A nanobody against ribosome-binding factor A

The starting design was a nanobody modelled against ribosome-binding factor A from [Eubacterium] brachy, sitting across a helix and the neighbouring strands and loop. Its structures and binding effects all came from computation, and experiments might tell a different story.

Target sequence: MGRGYRAGRLGEEIRKVASELLIHQLKDPRLMTGMVGVTGVDVSADGSYATIYMSYLPVGDMDNLNVEKAKKDVIEAMEHSKGIIKREIGKHVKIRHIPELLFKYDKSLDYGRRIDELIEQVHKDEE

Starting nanobody, numbered sequentially: QVQLVESGGGLVQPGRSLRLSCAASGYIDKYSILAWYRQAPGKQRELVASIMSPERINYADSVKGRFTISRDNGKNTVYLQMNSLKPEDTAVYYCNVAFEDYWGQGTQVTVSS

In CDR1, Y31 lay along the target's K16, S19, E20 and I23, hydrogen-bonding to E20, while D29 and K30 formed salt bridges with the target's R15 and E20. In CDR2, M52 and S53 met the target's I23. The binder's I33, L47 and N58 covered a greasy patch made of the target's M35, L57 and V59. In CDR3, F99 rested on the target's T39 and S55 to L57, and D101 paired with its R114. Every replacement below was made in the binder.

Round 1. Once Y31D + S32Q was made, the binder was predicted to grip more loosely than the starting design, which remained the running best. The short aspartate only grazed the target helix and lost the hydrogen bond to E20, whose negative charge it shared. Q32 found no lasting partner, and the binder moved, breaking D29's salt bridge.

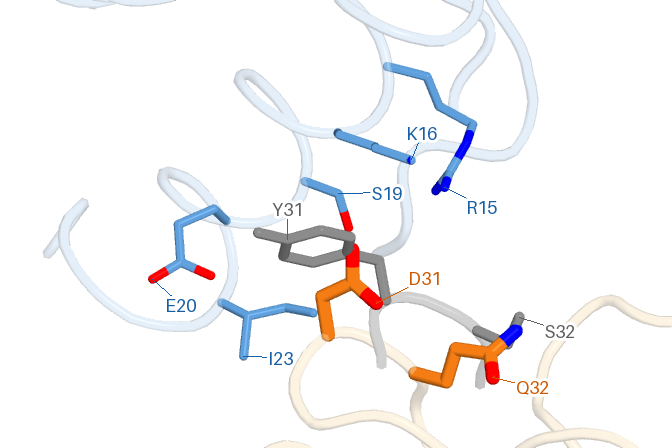
Y31D + S32Q by target R15, K16, S19, E20 and I23, with old side chains gray, new ones orange and target residues blue. In every panel, a dashed line is a polar contact in that particular model; the discussion ignores those that don't recur across predictions.

Round 2. D29I + Y31N + E55I likely made the binder neither tighter nor looser, so the running best stood. I29 could not keep the salt bridge, I55 held nothing, and N31 left the tyrosine's site for the target's R15 and T39. In the altered pose, the binder's I33 gained the target's V36, S55 and L57, which may have offset the losses.

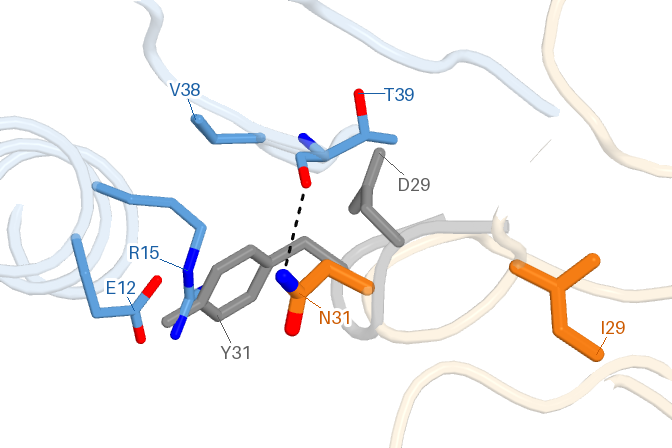
Y31N + D29I near target E12, R15, V38 and T39, with the old binder laid onto the new pose.

Round 3. With N58W + E100Y, binding was expected to be better, and this became the running best. W58 lay against the target's loop at V59 and G60, while Y100 reached the target's T39, where glutamate had made no stable contact. The added aromatic surface plausibly outweighed the loss of K30's salt bridge as the binder resettled, though neither replacement could be credited alone.

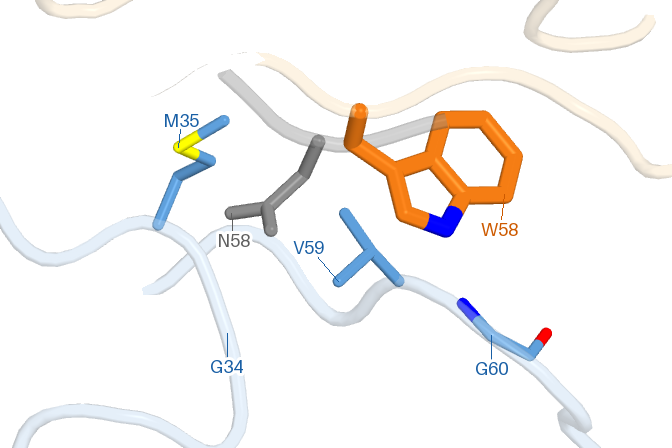
N58W beside target G34, M35, V59 and G60.

Round 4. Once Y27E + Y31G + Y100F was made, the modelled grip was looser than the running best's, and the variant was dropped. Glycine, having no side chain, gave up the packing along the target helix and the bond to E20, probably the main cost. F100 also drew back from the target's T39, and E27 lost the tyrosine's faint contact with the target's E12 and R15.

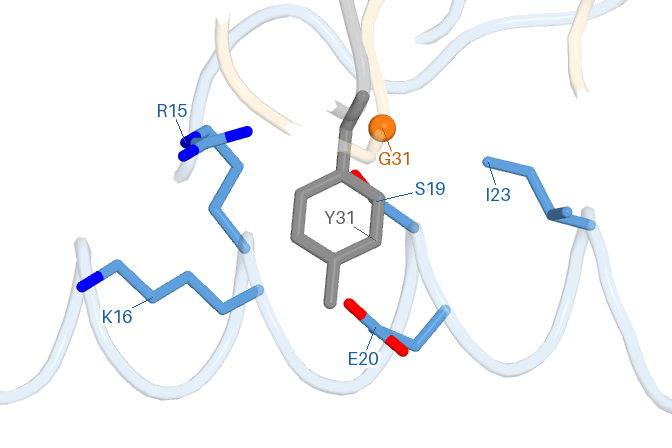
Y31G against target R15, K16, S19, E20 and I23.

Round 5. D29G + I33L + S50N likely made a far looser binder, and was not kept. No reliable pose emerged, so only the old contacts offered clues. D29 had paired with the target's R15, and both I33 and S50 had touched its M35. Reshaping one neighbour of that methionine and enlarging the other may have spoiled a close fit.

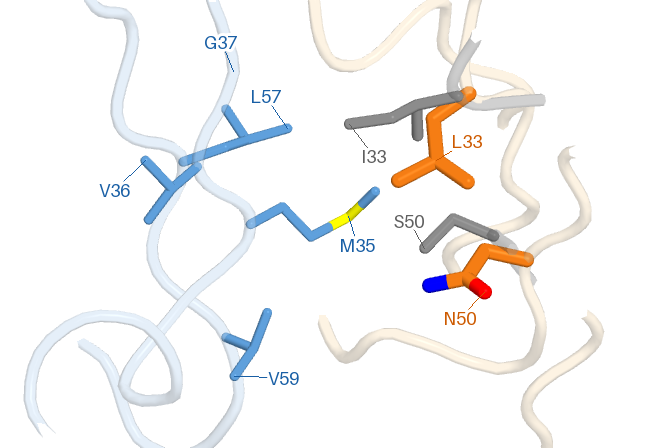
I33L + S50N near target M35, V36, G37, L57 and V59.

Round 6. With Y31R + S50R, predicted binding was far poorer, and the running best stayed. The binder could not be placed with any certainty. One arginine would have stood near the target's positive R15 and K16, and the other would have pushed a long, charged chain at its nonpolar M35. Either could have been responsible.

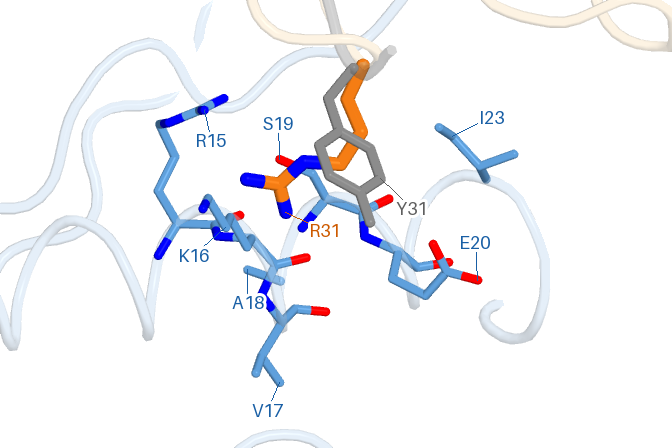
Y31R near target R15, K16, S19, E20 and I23, with the variant laid onto the earlier pose.

Round 7. Once D29N + S50R + F99Y was made, the binder was predicted to grip far more loosely, and it too was discarded. Again there was no trustworthy pose. Asparagine removed the charge that paired with the target's R15, and tyrosine added a hydroxyl by the target's strands. The recurring feature of these collapses, however, was a larger residue replacing the binder's S50.

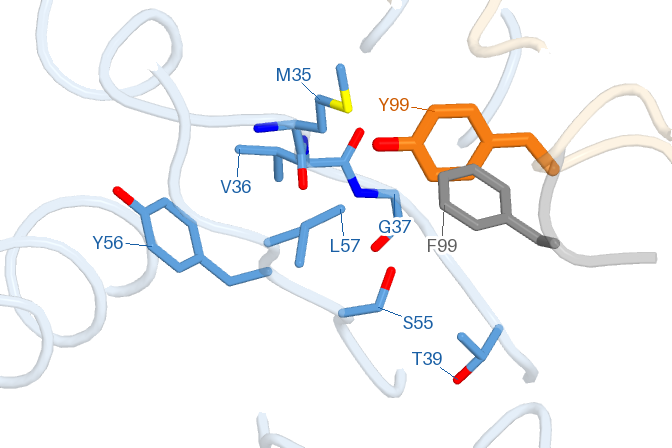
F99Y near target M35, G37, T39, S55, Y56 and L57.

Round 8. D29S + F99L + Y100Q likely left the binder about as tight as the running best, which was retained. S29 hydrogen-bonded to the target's R15 in place of the salt bridge. L99 left the strands for the target's L109, and Q100 lost hold of its T39. The binder shifted so that CDR2 gained contact with the target's I23 and H24, perhaps in compensation.

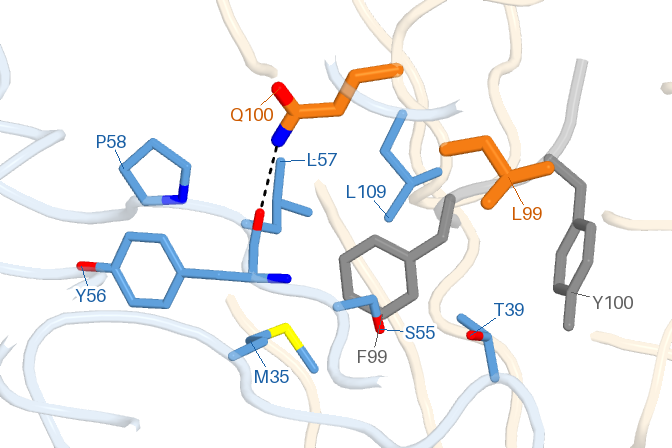
F99L + Y100Q near target T39, S55, Y56, L57 and L109.

Round 9. With S50D + R56Q, binding was expected to be far poorer, so neither was adopted. No dependable pose was found. R56 had only brushed the target around L22 and M32, which made S50D the likelier cause: burying a charge against the target's M35 would be costly.

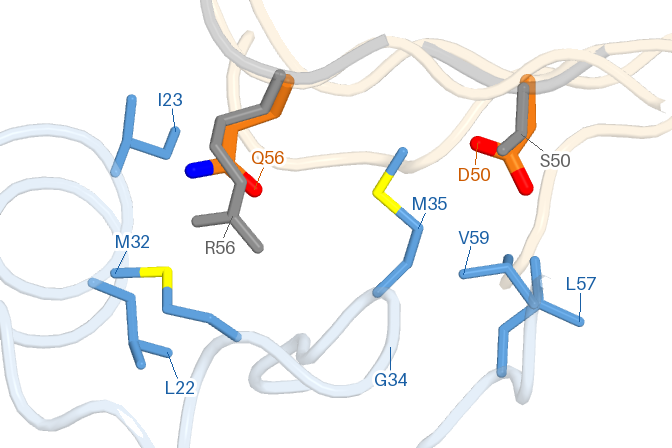
R56Q + S50D near target L22, M32, M35 and L57, with the variant laid onto the earlier pose.

Round 10. Once M52I + F99Y was made, the predicted grip was tighter, giving a new running best. Methionine had touched the target's M35, whereas the branched I52 spanned both M35 and I23, linking two hydrophobic spots. Y99 kept only the target's T39 from the phenylalanine's broad footprint. The binder also moved, taking D29 away from the target's like-charged E12. The contacts pointed toward I52, without isolating it.

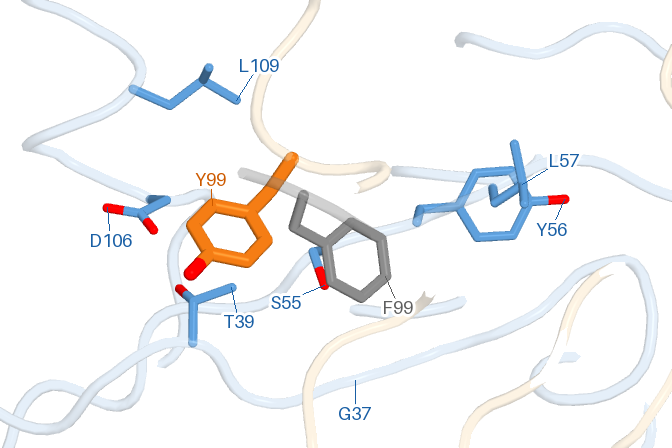
F99Y near target G37, T39, S55, Y56, L57 and L109.

Round 11. W58L + Y99F likely made the binder neither tighter nor looser, and was not carried forward. L58 exchanged the target's G60 for G34 and M35 while keeping V59. F99 regained the target's S55 and L57 and reached its Y111, with a backbone hydrogen bond there. The adjusted pose looked richer in contacts, yet brought no computed advantage.

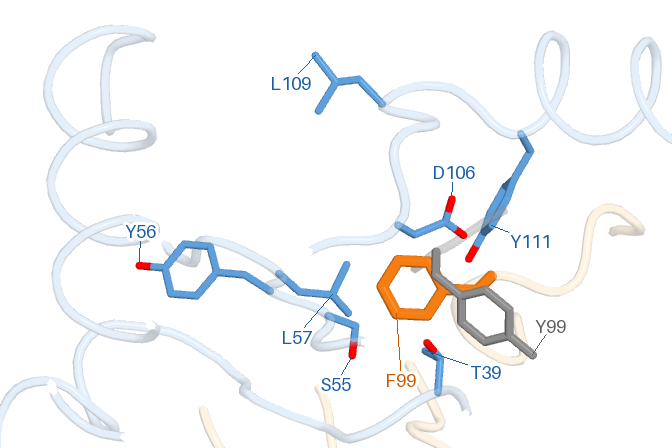
Y99F near target T39, S55, L57 and Y111.

Round 12. With E55R + D101N, predicted binding was comparable, and the running best was unchanged. Despite some movement of the binder, R55 leaned on the target's H24 just as glutamate had, suggesting that the sign of the charge mattered little. D101 no longer had its starting salt bridge, and asparagine found no partner either.

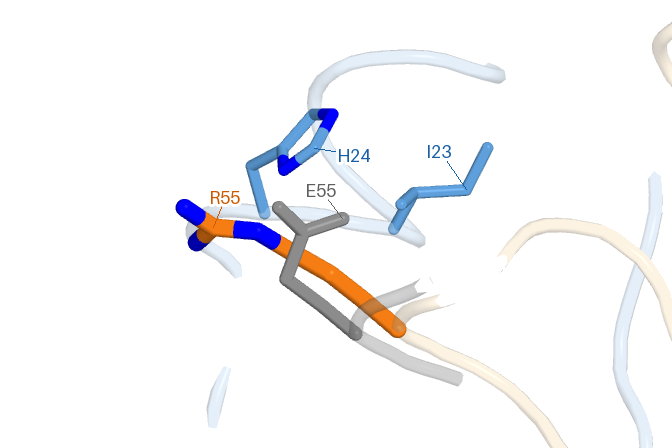
E55R beside target I23 and H24.

Round 13. Once Y31N + W58S + A98W was made, the modelled grip was looser, and the variant was set aside. N31 kept the target's S19 and I23 but lost K16 and E20, while S58 held only the target's V59. In the shifted pose W98 reached the target's Y56 and L57, apparently too little to repay the removal of two aromatic side chains.

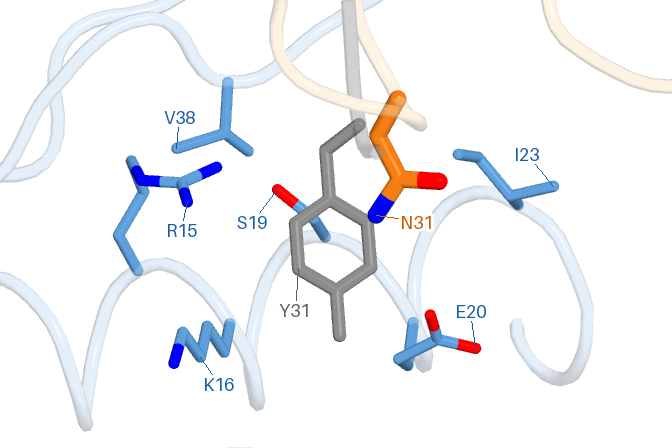
Y31N against target R15, K16, S19, E20 and I23.

Round 14. P54D + D101N likely left binding about as tight as before, so the running best stood. Neither position engaged the target consistently, before or after. Elsewhere, the binder's E55 gained a hydrogen bond to the target's H24, while D29 came close to the target's negative E12, small changes that may have cancelled.

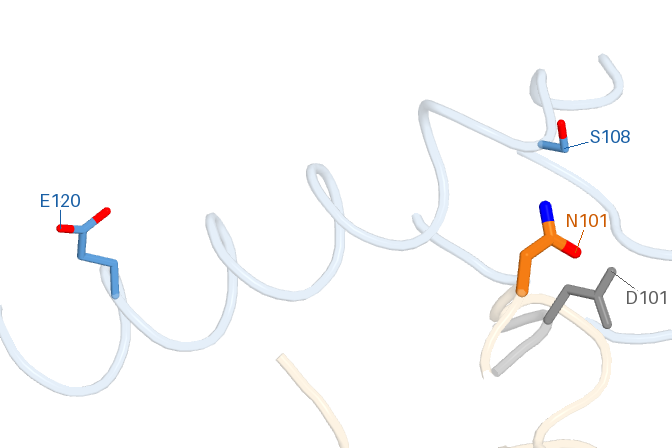
D101N with target S108 and E120.

Round 15. With S53G + Y100L + Y102K, binding was expected to be comparable, and none was kept. Glycine loosened the serine's contact with the target's I23. In this pose Y100 merely skimmed the target's L109, as did leucine, and position 102 had no regular partner. There seemed to be little to lose at these sites.

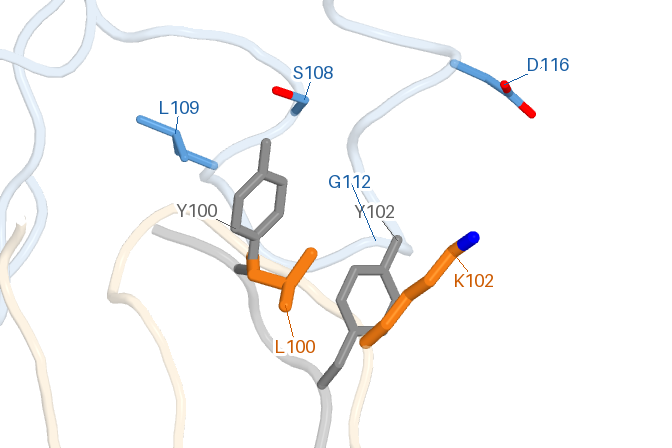
Y100L + Y102K near target S108, L109, G112 and D116.

Round 16. Once I33L + E55A was made, the binder was predicted to grip more loosely, and the running best held. Leucine kept the target's M35 but traded V36 for L57, and alanine was too short to lean on the target's H24. Both variants carrying I33L had now fared poorly, hinting that isoleucine's shape suited this strand, though I33L was never tried alone.

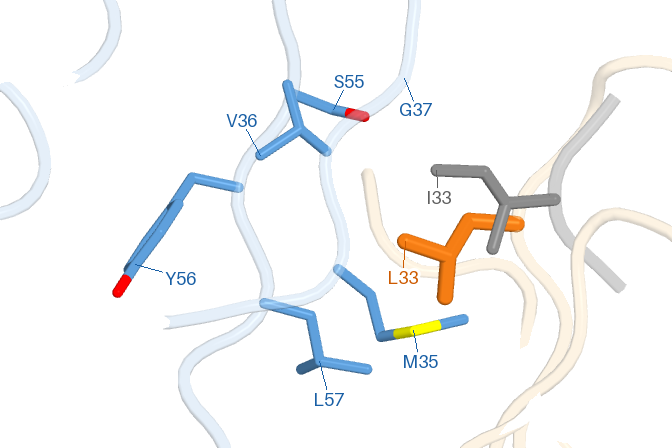
I33L near target M35, V36, G37 and L57.

Round 17. S32I + Y99L + D101E likely made a tighter binder, and it became the running best. Serine had only grazed the target's R15, but I32 nestled against L118 and I119 in the target's C-terminal helix. L99 moved from the target's T39 to its Y111, while E101 stayed unpartnered. In the new arrangement, the binder's V2 also reached the target's I119, and D29 its L118. Engaging this hydrophobic helix face probably explained the gain, even with D29 back near the target's E12.

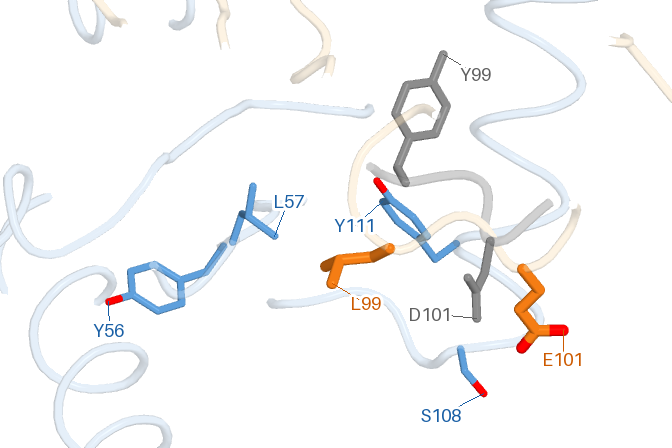
Y99L + D101E near target Y56, L57, S108 and Y111, with the old binder laid onto the new pose.

Round 18. With W58L + L99F, predicted binding was poorer, and the pair was rejected. F99 left the target's Y111 for T39 and S55 to L57, and L58 again gave up the target's G60 for G34 and M35. The binder's I33, S50 and S53 lost their contacts with the target's V36, M35 and I23, respectively. The same two residues had been neutral in round 11, so their effect seemed to depend on the surrounding design.

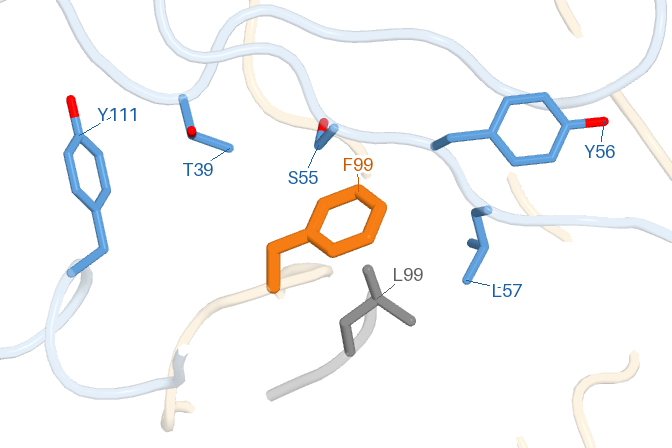
L99F near target T39, S55, Y56, L57 and Y111.

Round 19. Once W58A + Y100E + E101N was made, the computed grip was looser, and the running best remained. Y100 had by now come to lie on the target's I115 and D116, hydrogen-bonding to the latter. Glutamate lost all of this, plausibly repelled by that aspartate. A58 touched the target's M35 and V59 but not G60, and N101 stayed free. The binder shifted, pulling V2 off the target's I119 and Y31 off its I23.

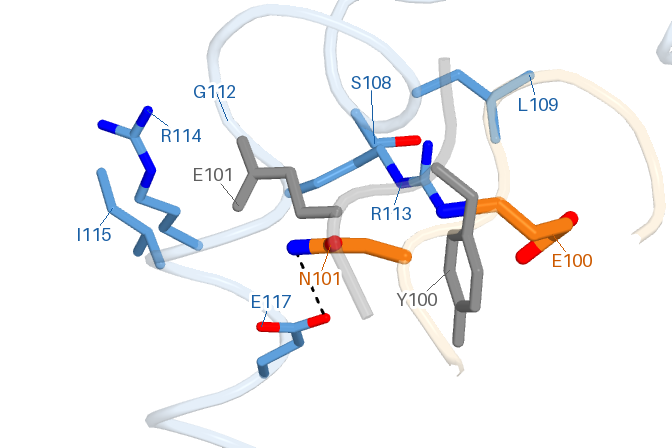
Y100E + E101N near target G112, R113, R114, I115 and E117.

The best design overall came from round 17 and was predicted to bind far better than the start, with a confidently modelled interface. It carried S32I + M52I + N58W + F99L + E100Y + D101E.

Final nanobody: QVQLVESGGGLVQPGRSLRLSCAASGYIDKYIILAWYRQAPGKQRELVASIISPERIWYADSVKGRFTISRDNGKNTVYLQMNSLKPEDTAVYYCNVALYEYWGQGTQVTVSS

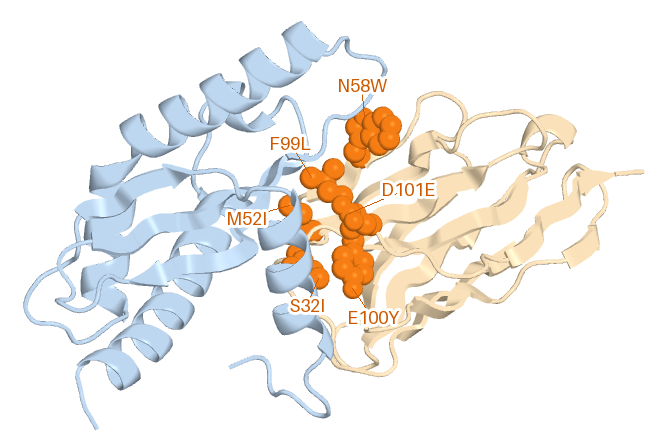
The whole final complex, with the target pale blue, the binder pale orange and side chains that differ from the start as orange spheres.

For this target, the predictions favored hydrophobic coverage of two helices and the patch beside them, supported by polar contacts. They favored tyrosine at binder position 31, lying along the target's K16 to I23 and bonding to E20, with isoleucine at 52 spanning the target's I23 and M35. Around the target's M35 and its V59 loop, they favored isoleucine at 33, a small serine at 50 and tryptophan at 58. On the target's C-terminal helix, they favored isoleucine at 32 against L118 and I119, leucine at 99 against Y111, and tyrosine at 100 against I115 and D116.

The binder's D29 paired with the target's R15 but appeared replaceable, and positions 54, 101 and 102 seemed tolerant. The clearest thing to avoid was a larger polar or charged residue at 50, since every such variant lost a credible pose. Shrinking 31 or 58 usually came with weaker predicted binding, as did an acid at 100 near the target's D116. All these replacements were made in combination, so each preference remains an inference.